User: How does this 86-residue minibinder sit on its target, a bacterial YtoQ family protein?

Target: MLGVEVSDFWGDHKSAKINGIRTRLLIDKADVVVVKFGEKYRQWNAAFDVGYASAKGKSIIVIHPKEYTHALKEVDAVAHVVTDSENNVIELLKYIIQ

Starting binder: MKFRSLQILFIIGGLPFAVRLKYPKDGPPLEDSEIEKIAESLFELFLEKFEENEGDEVVEVEAELPVSPEDAEKVLRILFELFSSQ

Predicted starting complex, target first:
């Protein structure tokens, strides 16, 4: 063992594996995936989910503040729509529902 | 009667939750207050399932709506706003 961080690290990874399986199953079923990035943790997990959705050929809408554009450039590159406005997402969903 | 089906996966704050809507192509219109009640009822189902799963699990909610696409859009708009306020 490499230290205390290692043991806590592996416990957290077991939980992530279970949630990851469930998330990918939901992505597989989805017609459209809407991902909102924010200030909080989990931006890396969300970025991974966008990558999976892209590989599965899903329609992807990404919402993030403009200041994250540089950090999320590869996420933005595979998204069909990128916006910083929740209203823009709603307007797009109106089109999809019709 | 013809029906449409749409499944949307929202990932907000790292929390995945899926909403499957099934609605008729040309259902009768509803009052705004009824649309609000439908959306709030779906959100309450989400909260109930979310608490059953101790707050850190994926959530899947399915709704069969007796409403037109326009009213289904209004339901989805309100539901998304409720999710985003979390």
């Amino acid at each position: 063992m490499l230290g205390v961080e290692v043991s806590d690290f592996w416990g957290d990874h077991k939980s992530a594996k279970i949630n990851g399986i469930r998330t990918r199953l939901l992505i597989d079923k989805a017609d459209v995936v809407v991902v909102k990035f924010g200030e909080k943790y989990r931006q890396w997990n969300a970025a991974f989910d966008v990558g999976y959705a892209s590989a599965k050929g899903k329609s992807i809408i990404v919402i993030h503040p403009k200041e994250y554009t540089h950090a999320l450039k590869e996420v933005d590159a595979v998204a069909h729509v990128v916006t910083d406005s929740e209203n823009n997402v709603i307007e797009l969903l109106k089109y999809i529902i019709q | 009667m013809k029906f449409r089906s749409l499944q949307i996966l929202f990932i907000i704050g790292g929390l995945p939750f899926a909403v499957r809507l099934k609605y008729p192509k040309d259902g009768p219109p509803l009052e705004d207050s009824e649309i609000e009640k439908i959306a709030e009822s779906l959100f309450e189902l989400f909260l109930e399932k979310f608490e059953e799963n101790e707050g850190d699990e994926v959530v899947e909610v399915e709704a069969e709506l007796p409403v037109s696409p326009e009213d289904a859009e209004k339901v989805l708009r309100i539901l998304f706003e409720l999710f985003s306020s979390q």

Reply: Its first strand pairs with the target strand running from Val32 to Lys36. Its other strands face the target helix bearing Leu26, and its second helix lies against target Ile90 and Ile97. All structures and effects here come from a prediction model, so real binding may differ.

User: The first round makes the binder replacements L6F, D56S and E73V. What happens?

Reply: Leu6 touches target Asp31, Ile96 and Ile97, Asp56 bonds with target Asn19 and Arg42, and Glu73 meets target Lys94 and Ile97. Predicted affinity rises, making this the reference, the design to build on. Phe6 adds target Val32, Ser56 hydrogen-bonds to target Arg22, and Val73 keeps the same neighbors. Greater hydrophobic coverage may help, though no replacement is isolated.

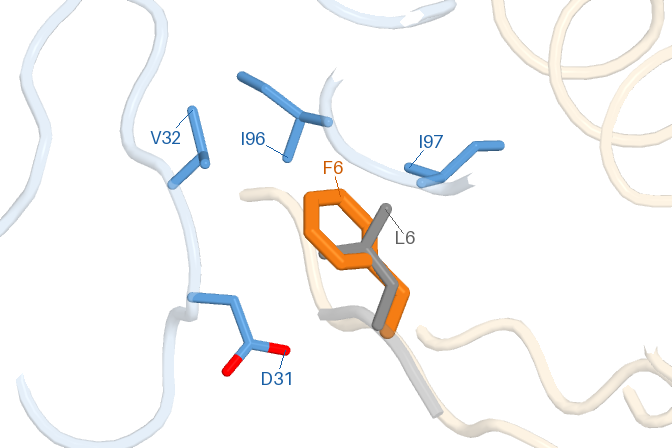
L6F beside target Asp31, Val32, Ile96 and Ile97, with the old side chain gray, the new orange and target residues blue. The close-ups each come from a single predicted structure, whose polar contacts are dashed; only those that persist from model to model count as bonds in the text.

User: What about L9V, F80L and F83L?

Reply: Leu9 contacts target Leu26, Ile27 and Val33, Phe80 meets target Lys36, Ile63 and Glu86, and Phe83 has no stable partner. The set is predicted to be harmless, but the reference stays. Val9 touches target Leu26 and Ala30, while Leu80 retains only Glu86. New contacts elsewhere may offset the losses.

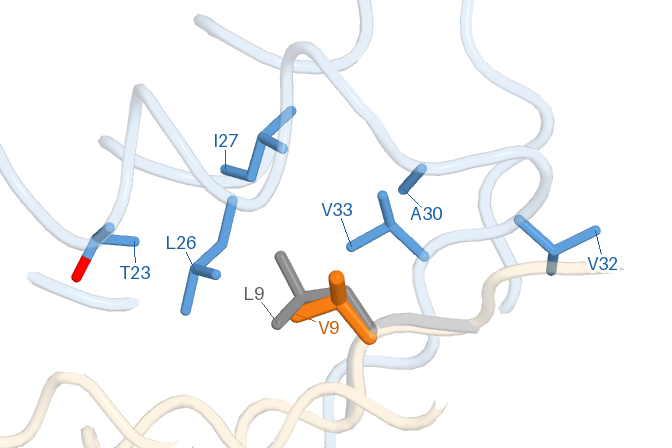
L9V near target Leu26, Ile27, Ala30 and Val33.

User: And V73R, where valine rests against target Lys94 and Ile97?

Reply: Predicted affinity falls. Arg73 keeps both neighbors and adds target Leu93, but its positive charge may be unwelcome beside Lys94.

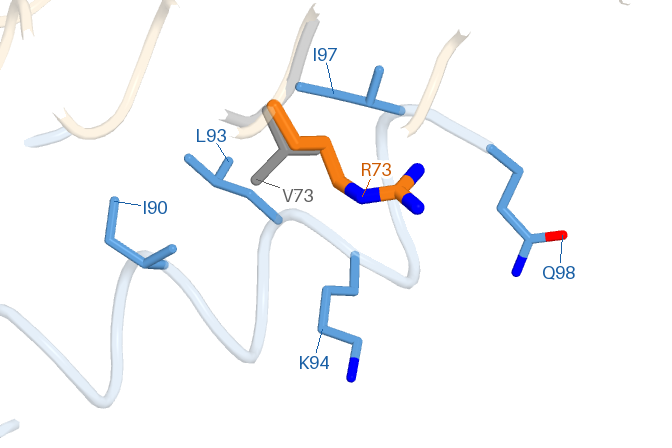
V73R with target Leu93, Lys94 and Ile97.

User: Binder Phe10, in the first strand, leans on target Val34. How does F10W fare?

Reply: It is computed to be unfavorable. Trp10 only grazes Val34, suggesting that the larger ring cannot settle in the same place.

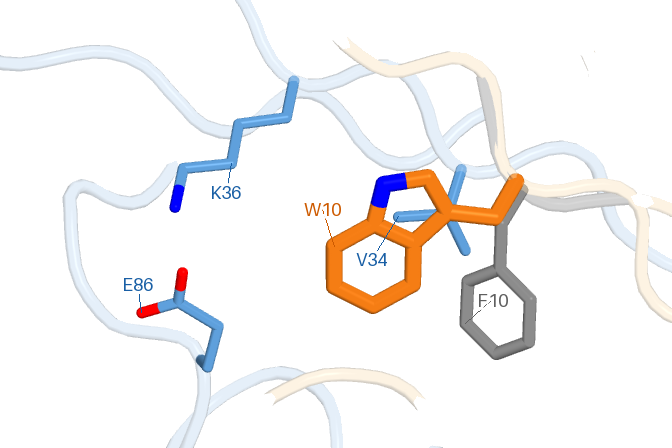
F10W near target Val34, Lys36 and Glu86.

User: What about F10I with E57D and P69L?

Reply: Besides Phe10's contact, loop residue Glu57 hydrogen-bonds to target Asn19, and Pro69 skims target Ile97 and Gln98. The combination is predicted to be harmful. Leu69 makes fuller contact, but Ile10 scarcely reaches target Val34 and Asp57 loses the hydrogen bond. Either loss could matter.

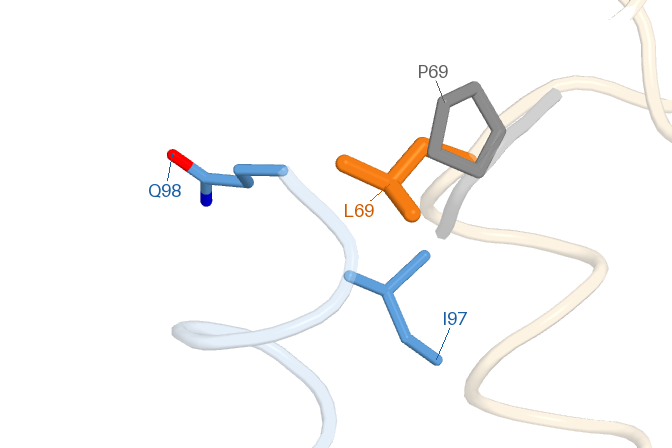
P69L beside target Ile97 and Gln98.

User: Binder Ile11 touches target Val35 and Asp49, with backbone bonds to Val34 and Lys36. What does I11W do?

Reply: Predicted affinity falls sharply. Trp11 reaches target Thr23 and Ala46 and hydrogen-bonds to Asp49, but the backbone bonds disappear. Its bulk probably pries the paired strands apart here.

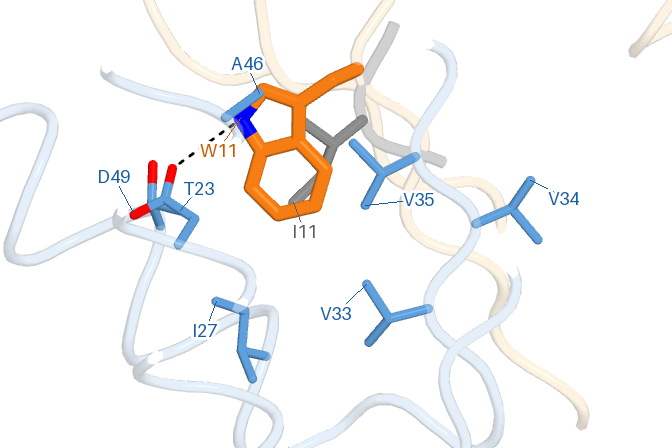
I11W among target Thr23, Val34, Val35, Ala46 and Asp49.

User: What follows from Q7N, L9V and V58A?

Reply: Gln7 lies along target Ala30 to Val32, Leu9 meets target Leu26, Ile27 and Val33, and third-strand Val58 touches target Asn19, Arg22 and Leu26. This round is computed to be favorable and becomes the reference. Asn7 adds a hydrogen bond to target Lys29's backbone, Val9 preserves strand pairing, and Ala58 retains only Arg22. Smaller side chains may seat the sheet better, though their separate effects are unknown.

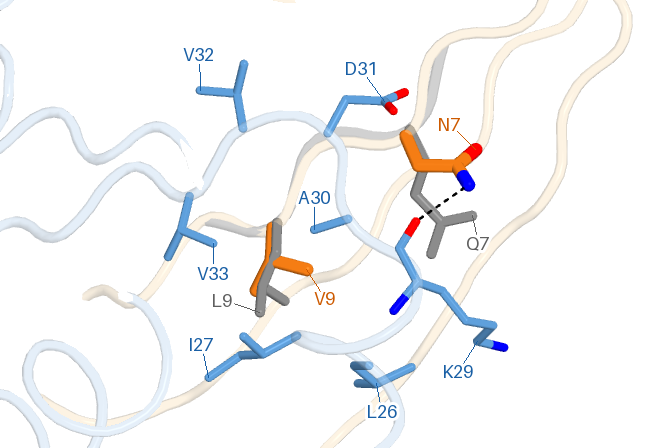
L9V and Q7N with target Leu26, Lys29, Ala30 and Asp31.

User: Binder Pro16, in the second strand, now touches target Thr23. What about P16F?

Reply: Predicted affinity rises, and the replacement joins the reference. Phe16 keeps Thr23 and extends to target Ile27 and Asp49, plausibly filling space that proline leaves open.

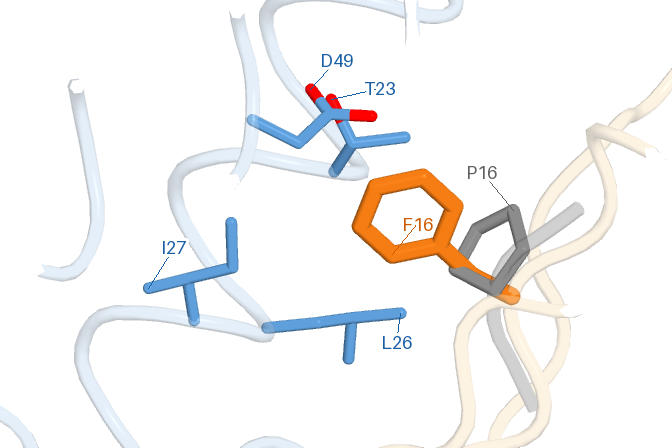
P16F beside target Thr23, Leu26, Ile27 and Asp49.

User: And F16V, A18G and S84V together?

Reply: Phe16 has those same partners, Ala18 touches target Leu26, and Ser84 hydrogen-bonds to target Glu86. Predicted affinity is about level, so the reference stands. Val16 retains only Thr23 and Gly18 hardly reaches Leu26, while Val84 lies against target Lys36 and Glu86, perhaps compensating.

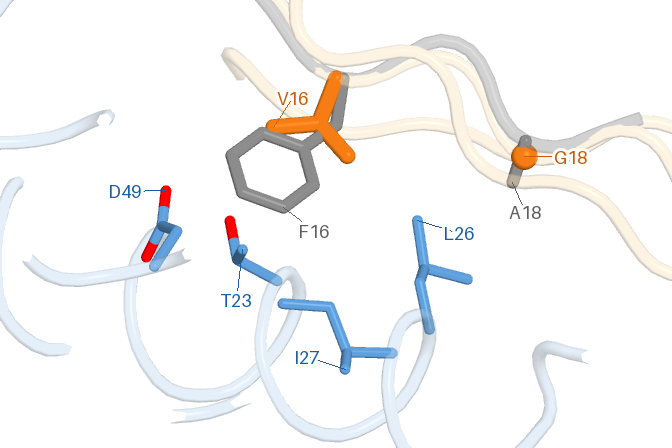
F16V and A18G near target Thr23, Leu26 and Ile27.

User: How about F16Y, V59I and R77K?

Reply: Phe16 sits against target Thr23, Ile27 and Asp49, Val59 brushes target Leu26, and Arg77 touches target Ile90 and hydrogen-bonds to Asn87. The set is predicted to be very harmful. Tyr16 bonds to Asp49 but leaves Ile27, Ile59 changes little, and Lys77 loses the Asn87 bond. Burying a hydroxyl may be costly, although the lysine could also contribute.

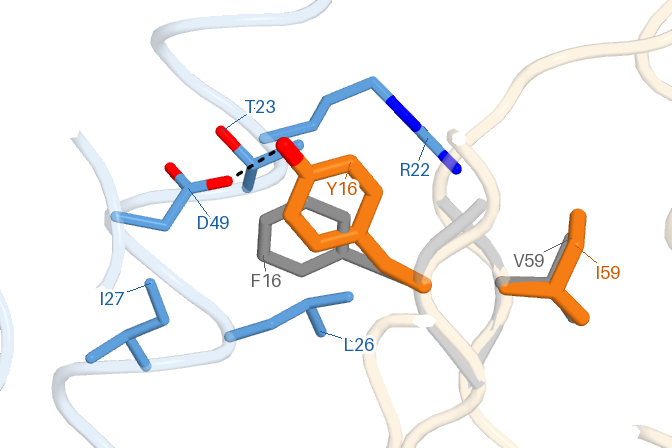
F16Y and V59I with target Thr23, Leu26, Ile27 and Asp49.

User: What do V9F, I11F and S84Y do?

Reply: Val9 touches target Leu26 and Ala30, Ile11 meets target Val33, Val35 and Asp49, and Ser84 bonds to target Glu86. Predicted affinity falls steeply. Strand pairing survives, but Phe9 reaches target Thr23 and Ile27 while binder Phe16 loses Ile27. Phe11 shifts toward target Ala46, and Tyr84 lacks serine's hydrogen bond. The rings at 9, 11 and 16 may compete for space.

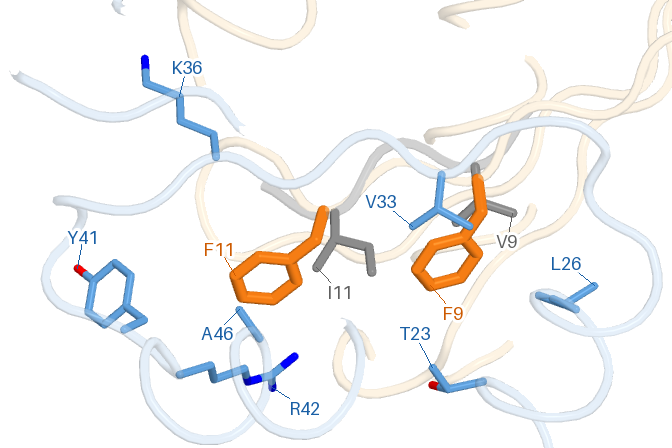
V9F and I11F among target Thr23, Leu26, Val33 and Ala46.

User: Binder Glu57 touches target Asn19 and holds it through a backbone hydrogen bond. What about E57Y?

Reply: It is computed to be strongly unfavorable. Tyr57 still touches Asn19, but the bond is gone and first-strand contacts shift. The loop may help position the sheet.

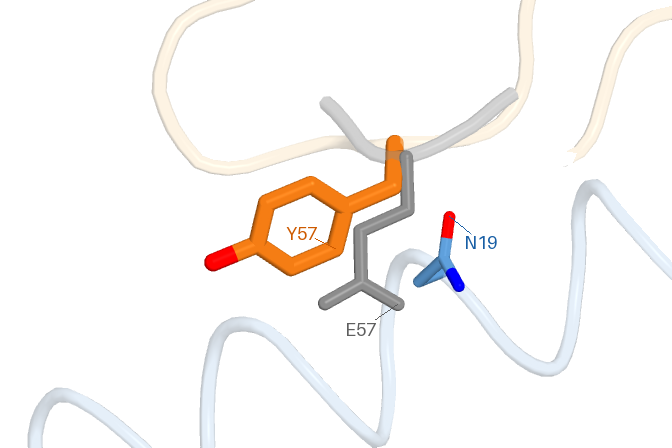
E57Y beside target Asn19.

User: And R4L, E60D and R77K?

Reply: Arg4 bonds to target Gln98's backbone, Glu60 touches target Leu26 and forms a salt bridge with Lys29, and Arg77 engages target Asn87 and Ile90. There is a large fall in predicted affinity. Leu4 has no lasting contact, Asp60 switches its bridge to target Arg22, and Lys77 loses Asn87. Those lost polar links may share the blame.

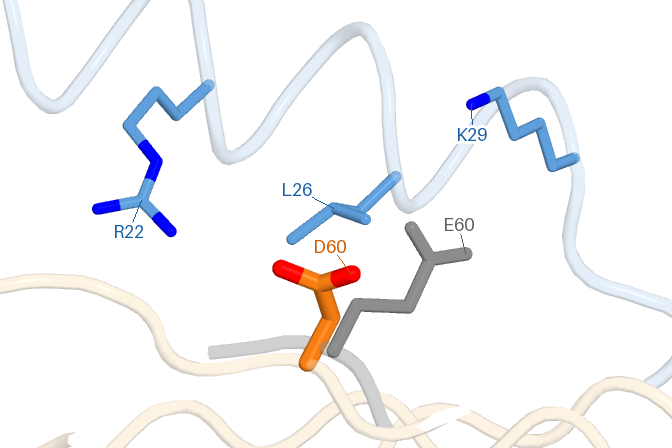
E60D with target Arg22, Leu26 and Lys29.

User: What happens with E60L, L76Y and R77Q?

Reply: Glu60 and Arg77 start as just described, and Leu76 skims target Leu93 and Ile97. The round is predicted to be harmless, leaving the reference unchanged. Leu60 loses the salt bridge, Tyr76 rests on Ile97, and Gln77 bonds to target Ile90's backbone and touches Leu93. Gains along the helix may balance the losses.

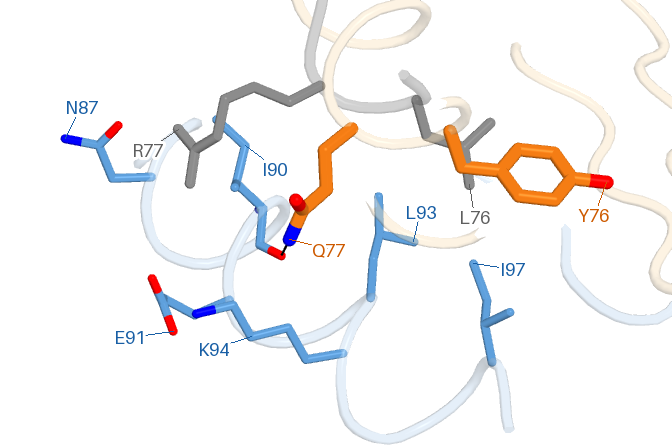
R77Q and L76Y near target Asn87, Ile90, Leu93 and Ile97.

User: How do V9Y, E60I and P69N fare?

Reply: Val9 meets target Leu26 and Ala30, Glu60 meets target Leu26 and Lys29, and Pro69 grazes the target's end. Together they are computed to be highly unfavorable. Tyr9 reaches target Thr23, Ile27 and Val33, binder Phe16 loses Ile27, Ile60 lacks the salt bridge, and Asn69 stays peripheral. The resemblance to the V9F round suggests crowding.

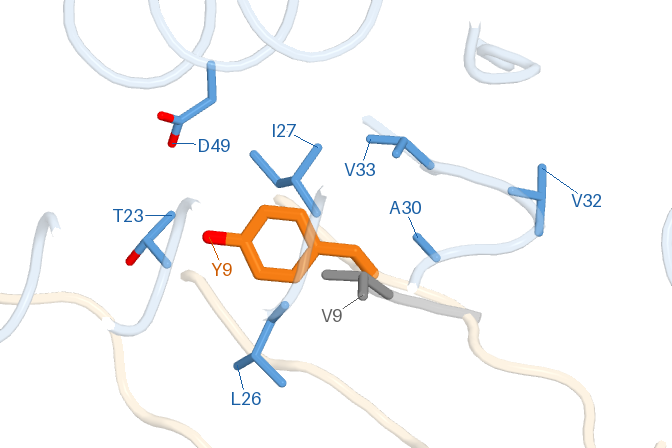
V9Y among target Thr23, Leu26, Ile27 and Val33.

User: What about F6W, R20Q and V73I?

Reply: Phe6 contacts target Asp31, Val32, Leu93, Ile96 and Ile97, Arg20 lies near the similarly charged target Lys29, and Val73 meets target Leu93, Lys94 and Ile97. Predicted affinity falls markedly. Gln20 removes the like-charge pairing and Trp6 bonds to Ile97's backbone, but Trp6 loses Val32 and Leu93, and Ile73 loses Ile97. Larger side chains probably fit this patch poorly.

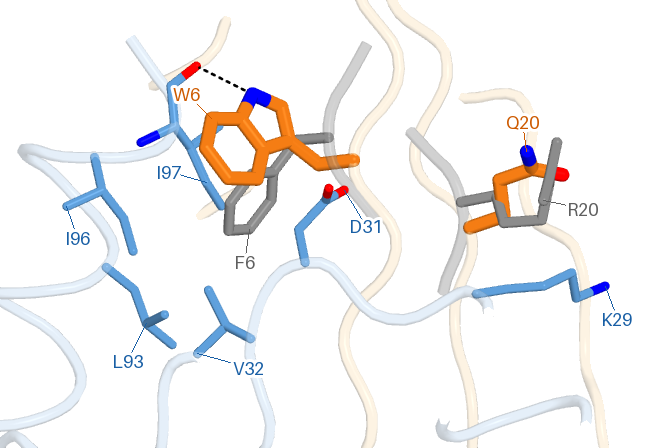
F6W and R20Q with target Lys29, Val32, Leu93 and Ile97.

User: And E57T, replacing the glutamate whose backbone bonds to target Asn19?

Reply: It is predicted to be very harmful. Thr57 still hydrogen-bonds to Asn19, so local contacts do not readily explain the result. Binder Ile8 loses target Val34 and Leu93, hinting at a wider shift.

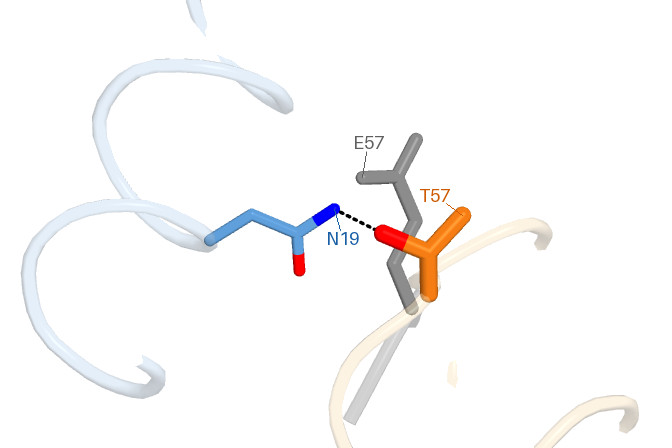
E57T beside target Asn19.

User: Which design comes out best?

Reply: The reference carrying L6F, Q7N, L9V, P16F, D56S, V58A and E73V, with a confidently modelled interface and predicted affinity far above the start.

Final binder: MKFRSFNIVFIIGGLFFAVRLKYPKDGPPLEDSEIEKIAESLFELFLEKFEENEGSEAVEVEAELPVSPEDAVKVLRILFELFSSQ

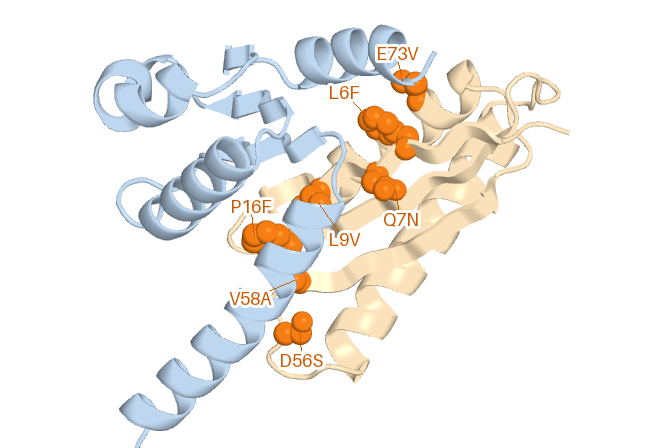
The final complex, with the target pale blue, the binder pale orange and side chains differing from the start as orange spheres.

User: What does this target want from a binder?

Reply: The predictions favor a strand whose residues 7, 9 and 11 pair with the target's backbone from Asp31 to Lys36. They favor compact Asn7, aliphatic side chains at 9 and 11, and phenylalanine at 6 and 10. An aromatic ring reaches target Ile27 best from binder position 16, as phenylalanine.

Around that core, the predictions favor binder Val73 against target Ile97 and binder Glu57 beside target Asn19. Binder Arg4, Glu60 and Arg77 supply polar links, although 60 and 77 tolerate some combined replacements.

They argue against tryptophan at 10 or 11, arginine at 73, and tyrosine or threonine at 57. Rings at 9, Phe11, Trp6, Tyr16 and Lys77 also look risky, but that evidence comes only from rounds with several replacements.